# Side-chain swaps in a minibinder against Bacillus subtilis YwpF

Target, the uncharacterized protein YwpF or possibly one domain of it: MKTFKLVDLNVERVDKEEQSIEQFPLIDGLIINKEDGENHWLIEALVQKEHLSFFEQLQNSQSEAKVFVTITKKSNRPAQLTAAVKNIVKLEESIQVLLYGQMVTRKQQGTETILESLVKEGYTGTKLIEAFKQKL

Starting minibinder, 91 residues: SKEAARRFYNRVLRRVAKSDDDKVALKALKELVKLALKRAAGTDEEPSPEQERNIGWIALRMLSRVREGRRSGNEEAGVEAALAQLLMVLQ

Computed backbone of the complex, before any changes:
């Protein structure tokens, strides 16, 4: 197991049709690589209490969400996880949110970037598939 | 049992929450984390230097949660937050 400082947390909004990602300013944060051969990671985020309804809604949905984390230094490239809220502890002016999930590999992230780029260039249908295969 | 271990961790955390000396509290938390990890792994081996560093980071975060609870007048919530972190690490 390896522990790291969590310095930025962004979570996919699940309550809107448009895809958006919300940044949660961290009072404090910790991220742990379980090193269990299944790529499991633990996130502890201390955030302001005003965010309680967002995380409670996510927990109650029992759905996984896309989560983007920046580790150690804010200048580092964000990493992506698919994670669920496992526990919320209410403090006086803050909440502790515990998330558990799996890190998305660089290959998977690279694949999504290529597809997004091709869609922005106007590729659709069969042409998108063919262009994507050539970029692999 | 897991329930007996959880009650023991909770008892230590409540004692730490009442301590005014952060150096003493941190030392107690490091020993608690070390004991819990040894129990979960089924070993008596002393941690490596890297494992000691990880134990130190975990203990500091647990102390932070306990102190936030005390500072805000909700000592029990701080203890619960620290316990939740420990149990998640052991999982």
């Amino acid at each position: 197991m390896k522990t790291f400082k969590l310095v930025d947390l962004n979570v996919e909004r699940v309550d809107k049709e448009e895809q958006s990602i919300e940044q949660f300013p961290l009072i404090d944060g910790l991220i742990i690589n379980k090193e269990d051969g299944e790529n499991h990671w633990l996130i502890e985020a201390l955030v302001q209490k005003e965010h309680l309804s967002f995380f409670e809604q996510l927990q109650n949905s029992q759905s996984e969400a896309k989560v983007f984390v920046t580790i150690t230094k804010k200048s580092n490239r964000p990493a992506q996880l698919t994670a669920a809220v496992k526990n919320i502890v209410k403090l006086e002016e803050s909440i502790q949110v515990l998330l558990y999930g799996q890190m998305v590999t660089r290959k998977q992230q690279g694949t999504e970037t290529i597809l997004e780029s091709l869609v922005k260039e106007g590729y659709t249908g069969t042409k998108l598939i063919e262009a994507f295969k050539q970029k692999l | 049992s897991k329930e007996a271990a959880r009650r023991f961790y909770n008892r230590v955390l409540r004692r730490v929450a009442k301590s005014d000396d952060d150096k003493v509290a941190l030392k107690a938390l490091k020993e608690l984390v070390k004991l819990a990890l040894k129990r979960a792994a089924g070993t008596d081996e002393e941690p490596s230097p890297e494992q000691e560093r990880n134990i130190g980071w975990i203990a500091l975060r647990m102390l932070s949660r306990v102190r936030e609870g005390r500072r805000s007048g909700n000592e029990e919530a701080g203890v619960e937050a620290a316990l939740a972190q420990l149990l998640m690490v052991l999982q």

The site lay mostly on the target's strands, where nonpolar L30, I32, L42, V89 and L98 accompanied the acidic pair D28 and E44. It extended to the target's N-terminus and to loops bearing K34, L91 and E92. The binder met this surface mainly through helices 3 and 4. All structures and outcomes described here were computed, and none came from an assay.

## Helix 4 and the target's N-terminus

The first mutant swapped M to A at position 88 in helix 4, where methionine had rested against target L42, L98 and Y100. Predicted affinity improved, and the mutant became the working design, the base for further swaps. A88 still touched target L42 and made a backbone hydrogen bond to target K34, while binder N54 and I58 gained contacts elsewhere. The binder may have settled differently on the strands.

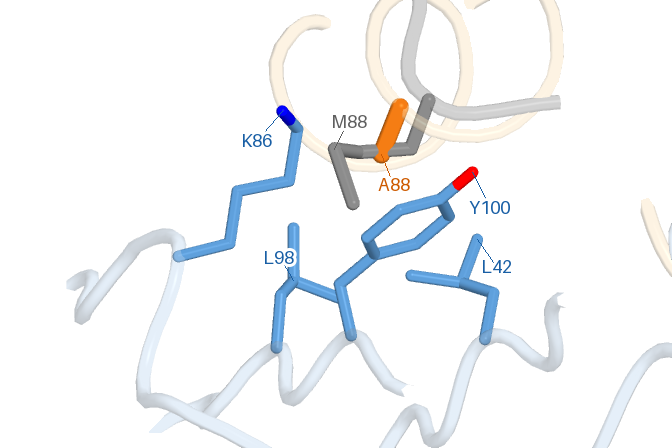
M to A at position 88 with target L42, K86, L98 and Y100, showing the old side chain in gray, the new in orange and target residues in blue. Each close-up shows one of several predicted models, with close polar atoms joined by dashes; only those that persist from model to model count as bonds in the text.

A double mutant combined N to Q at position 54 in helix 3 with L to E at position 90 in helix 4. N54 had hydrogen-bonded to target M1 and T3, whereas L90 had only grazed target K34. With both applied, modelled binding was reduced, and the pair was dropped. Q54 kept the bonds to target T3 but lost the one to the M1 backbone, and E90 made no steady contact. The longer amide may have fitted less well, although this mutant did not separate the swaps.

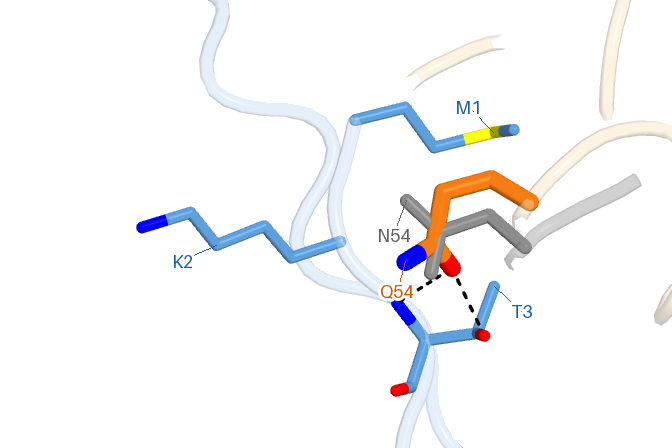
N to Q at position 54, with target M1, K2 and T3.

Q to Y at position 85 replaced a helix 4 residue lying against target E44. The predicted outcome for engagement was a loss, so glutamine stayed. Tyrosine reached target I32 as well as E44, but binder N54 lost contacts with target K2 and T3. Accommodating the ring may have shifted helix 3.

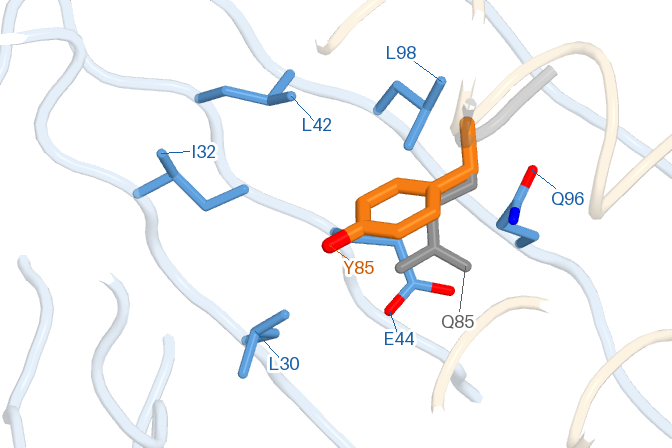
Q to Y at position 85, with target L30, I32, L42, E44, Q96 and L98.

## Helix 3 from target E92 to M1

S to Y at position 72 altered a helix 3 residue touching target E92. Binding was predicted to persist about unchanged, and serine was retained. Tyrosine met the same loop residue and found no new partner, while a few contacts elsewhere lapsed.

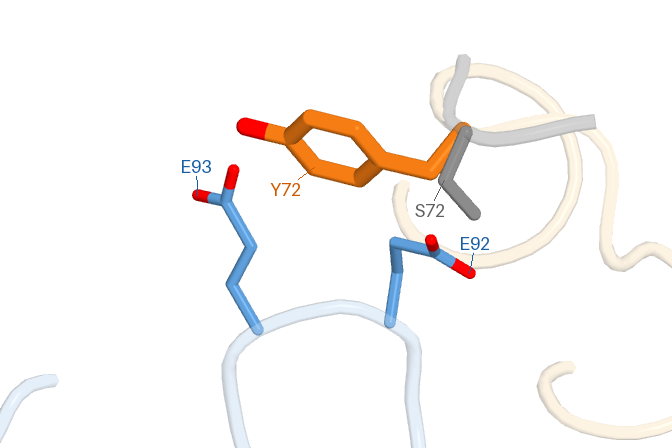
S to Y at position 72, with target E92 and E93.

I to K at position 58 replaced a helix 3 side chain nestled among target M1, T3 and I32. Computed affinity fell sharply, and the swap was discarded. The binder could no longer be placed with confidence. A likely reason was the cost of bringing a charge out of water into a largely nonpolar patch.

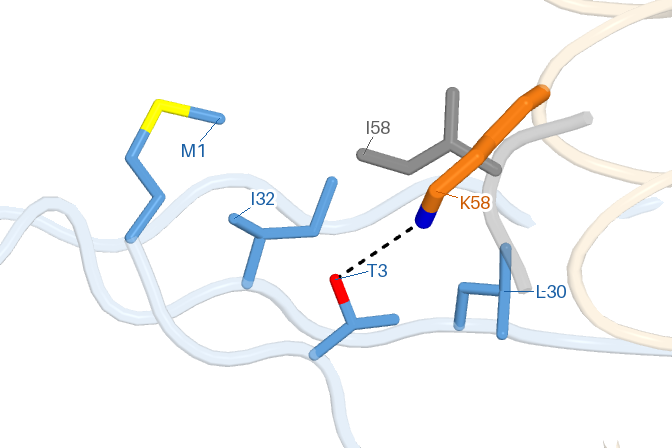
I to K at position 58, with target M1, T3, L30 and I32.

## Around target V89, L91 and T3

E to K at position 80 reversed a charge in helix 4 beside target V89. With this swap, expected binding was reduced, and glutamate stayed. Lysine still touched target V89, and binder E50 gained a salt bridge to target K2, but binder I58, R65 and E68 each lost a contact. The local packing did not explain the decline.

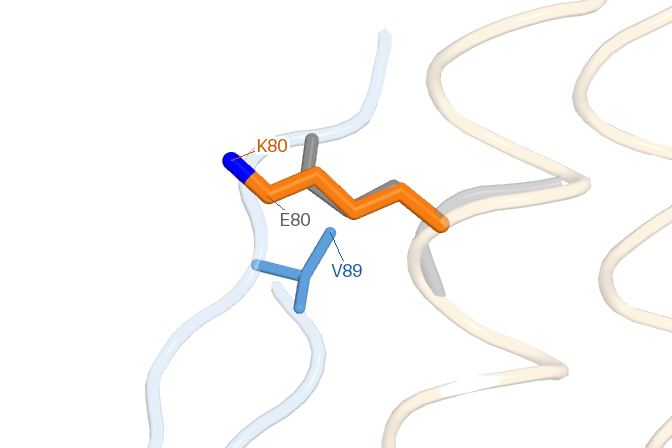
E to K at position 80, with target V89.

A to F at position 81 enlarged a helix 4 residue that had sat against target V89 and hydrogen-bonded through its backbone to target Q96. The predicted outcome was a large loss, and alanine was kept. No reliable arrangement of the complex emerged. The helix probably approached the strands too closely here to admit a ring.

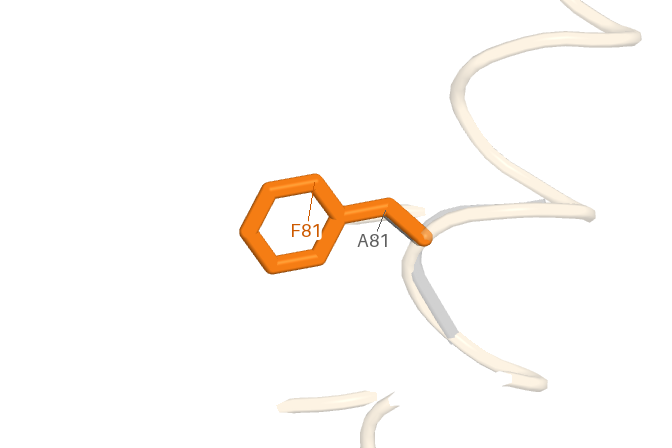
A to F at position 81, with the old binder laid onto the new pose and no target residue near enough to draw.

Another mutant paired N to A at position 54 with E to I at position 68, both in helix 3. N54 had bonded to target M1 and T3, while E68 had touched target L91 and bonded to target S94. Modelled binding deteriorated greatly, and neither swap was carried forward. The binder's placement became uncertain. Removing hydrogen-bonding groups at two distant points could account for this, but the share of each was unknown.

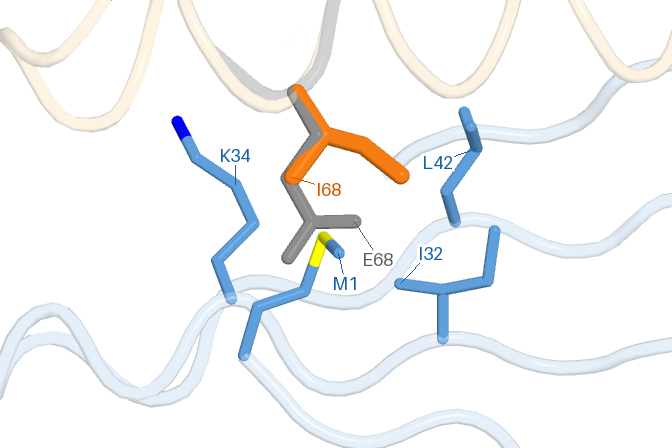
E to I at position 68, with the old binder laid onto the new pose and target M1, I32, K34 and L42 drawn.

## The acidic pair and the L91 loop

R to H at position 61 replaced a helix 3 arginine that had formed salt bridges with target D28 and E44 and a hydrogen bond to the target G29 backbone. Predicted affinity improved, and the swap joined the working design. Histidine hydrogen-bonded to both acids and lay against target L30. Its compact ring may have suited this mixed surface, particularly with binder R65 already supplying positive charge nearby.

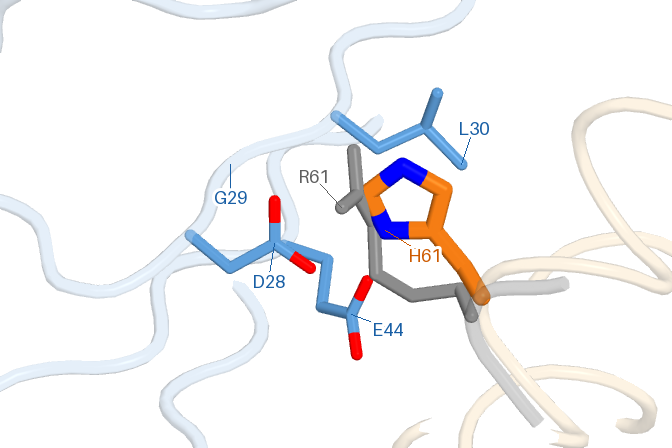
R to H at position 61, with target D28, G29, L30 and E44.

E to F at position 68 changed a residue that by then only brushed target L91. With it applied, computed binding was greatly reduced, and glutamate remained. No dependable pose was obtained. The faint original contact did not explain so large an effect.

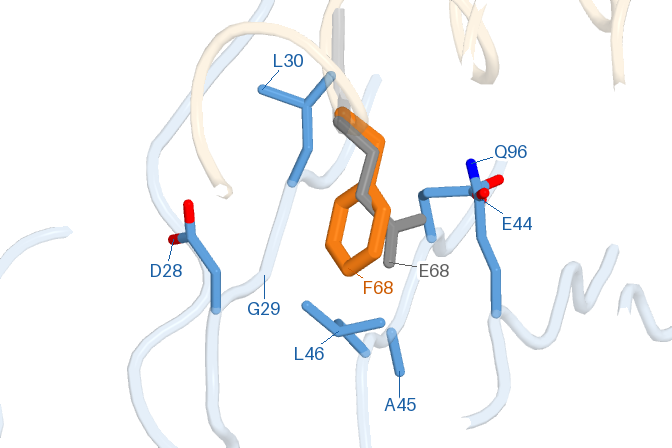
E to F at position 68, with the old binder laid onto the new pose and target D28, L30, E44, L46 and Q96 among the residues drawn.

## Helix 4 over the strands

A to Y at position 88 replaced the alanine that touched target L42 and K86 and bonded through its backbone to target K34. The predicted outcome was essentially no change, so alanine stayed. Tyrosine kept those contacts, reached target N87 and L98 and bonded to the target K86 backbone, while binder Q85 and Q91 each lost a hydrogen bond. Gains and losses may have cancelled. Tolerance of this ring also suggested that size alone did not explain alanine's advantage over methionine.

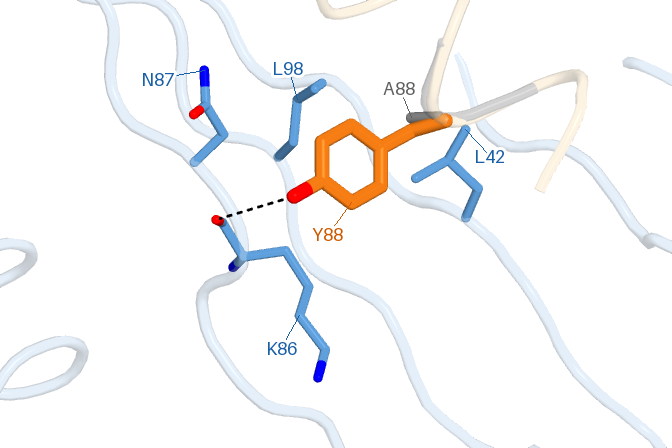
A to Y at position 88, with target L42, K86, N87 and L98.

A to F at position 81 recurred, now alongside binder H61, with the alanine still contacting target V89 and Q96. Predicted binding again deteriorated severely, and the swap was discarded. The pose was once more uncertain, consistent with a lack of room.

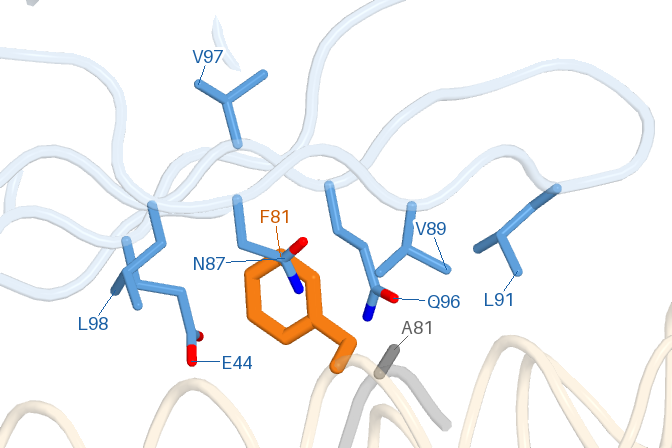
A to F at position 81, with target E44, N87, V89, L91, Q96, V97 and L98.

## Around target T3 and L30

W to S at position 57 removed a helix 3 ring that had only skimmed target T3 and L30. Expected affinity improved, and the mutant became the working design. Serine both touched and hydrogen-bonded to target T3, which probably offered more than the loosely engaged tryptophan had.

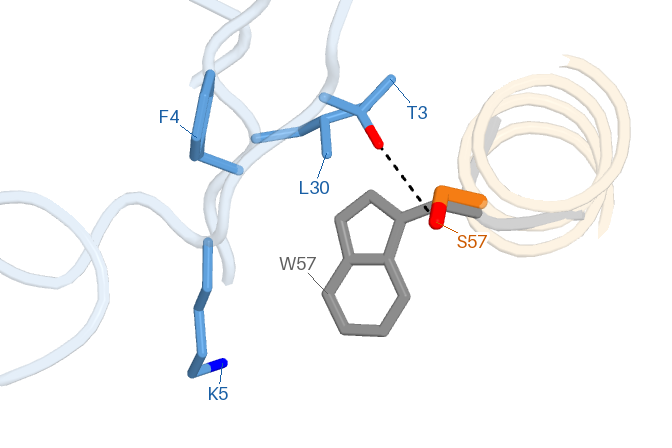
W to S at position 57, with target T3, F4, K5 and L30.

S to R at position 57 then came together with Q to L at position 85. The serine had bonded to target T3, and the glutamine had rested on target E44. With both applied, modelled binding was enhanced, and both were kept. R57 bonded to the side chain and backbone of target T3 and reached target L30, while L85 met target L30 and E44. Fuller cover of that target leucine may have helped, but neither swap could be credited alone.

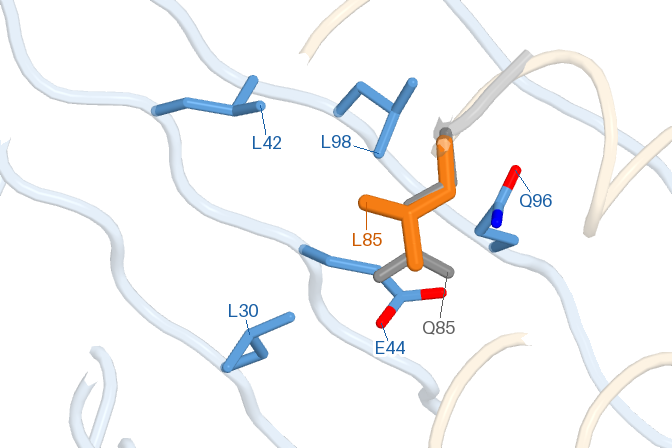
Q to L at position 85, with target L30, L42, E44, Q96 and L98.

## The margins of the interface

E to F at position 68 was repeated in this working design, where glutamate lightly touched target L91 and S94. The predicted outcome was a slight loss, and glutamate was retained. Phenylalanine lay against target L91, and binder R57 reached target F4. These contacts did not explain the loss, but its smaller size suggested that the penalty depended on the rest of the interface.

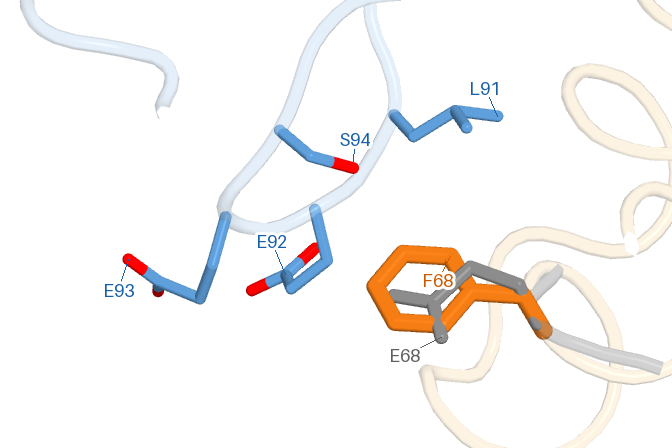
E to F at position 68, with target L91, E92, E93 and S94.

A to M at position 84 lengthened a helix 4 residue in marginal contact with target N87, V89, Q96 and L98. Computed binding persisted about unchanged, and alanine stayed. Methionine settled against target N87 and V89, a gain perhaps offset by binder R57 losing touch with target L30.

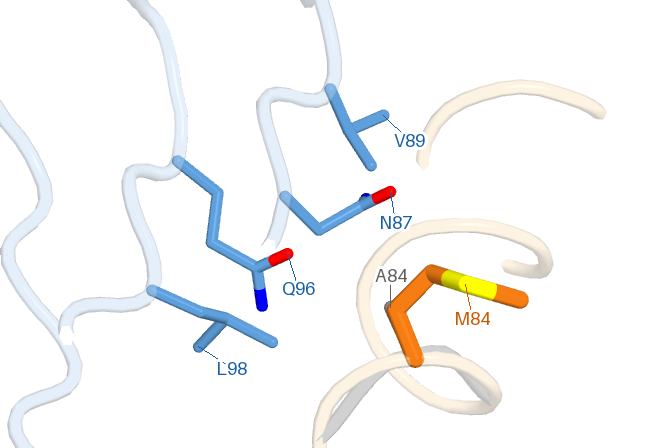
A to M at position 84, with target N87, V89, Q96 and L98.

L to E at position 90 was made alone, at the leucine that grazed target K34. Predicted affinity was about unchanged, and the swap was not adopted. Glutamate likewise only grazed that lysine and formed no salt bridge. This pointed to position 54 as the source of the earlier loss with Q54 and E90, although the background had since changed.

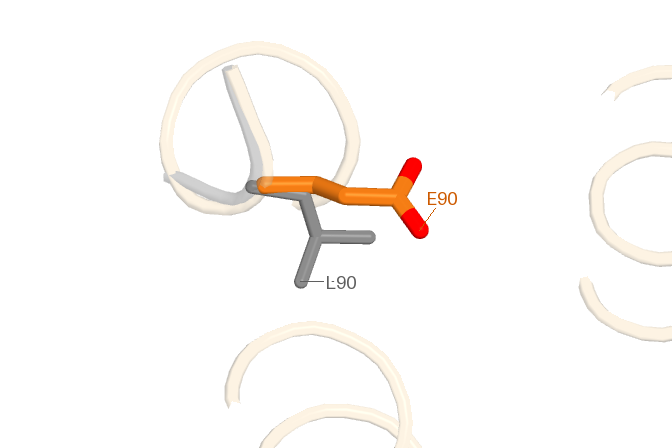
L to E at position 90, with no target residue near enough to draw.

## The interface as a whole

The best design carried R57, H61, L85 and A88 in place of the starting W, R, Q and M. Its predicted binding was far better than the starting design's, and its interface was modelled with confidence.

Final sequence: SKEAARRFYNRVLRRVAKSDDDKVALKALKELVKLALKRAAGTDEEPSPEQERNIGRIALHMLSRVREGRRSGNEEAGVEAALALLLAVLQ

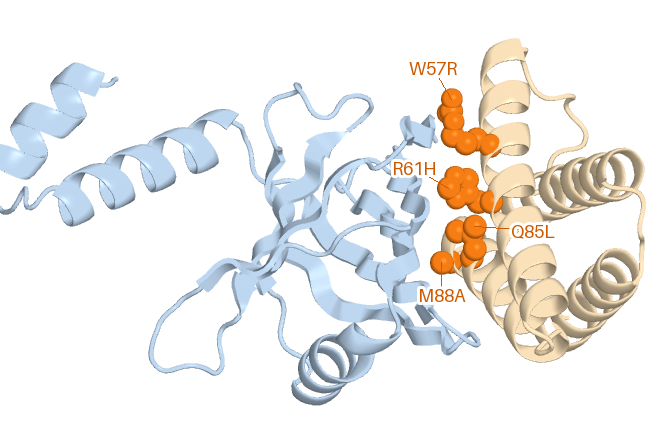
The final complex, with the target in pale blue, the binder in pale orange and side chains that differ from the start as orange spheres.

On binder helix 3, the predictions favored the short amide of N54 for bonding to target M1 and T3, and nonpolar I58 against target M1 and I32. At position 57 they favored a hydrogen-bonding partner for target T3, either serine or, together with L85, arginine. At the target's acidic pair, histidine was preferred to arginine at position 61, while binder R65, never varied, supplied the salt bridges.

On binder helix 4, they favored a small residue at position 81, close to target V89 and Q96. Leucine at position 85 covered target L30 in the company of binder R57. Alanine at position 88 allowed a backbone bond to target K34, and tyrosine served about equally well.

The predictions most strongly disfavored lysine at binder position 58, phenylalanine at 81 and the joint removal of the polar groups at 54 and 68. Lysine at 80, tyrosine at 85 and, to a varying degree, phenylalanine at 68 were also unfavorable. Extra bulk at 72 or 84 and a negative charge at 90 brought no predicted benefit.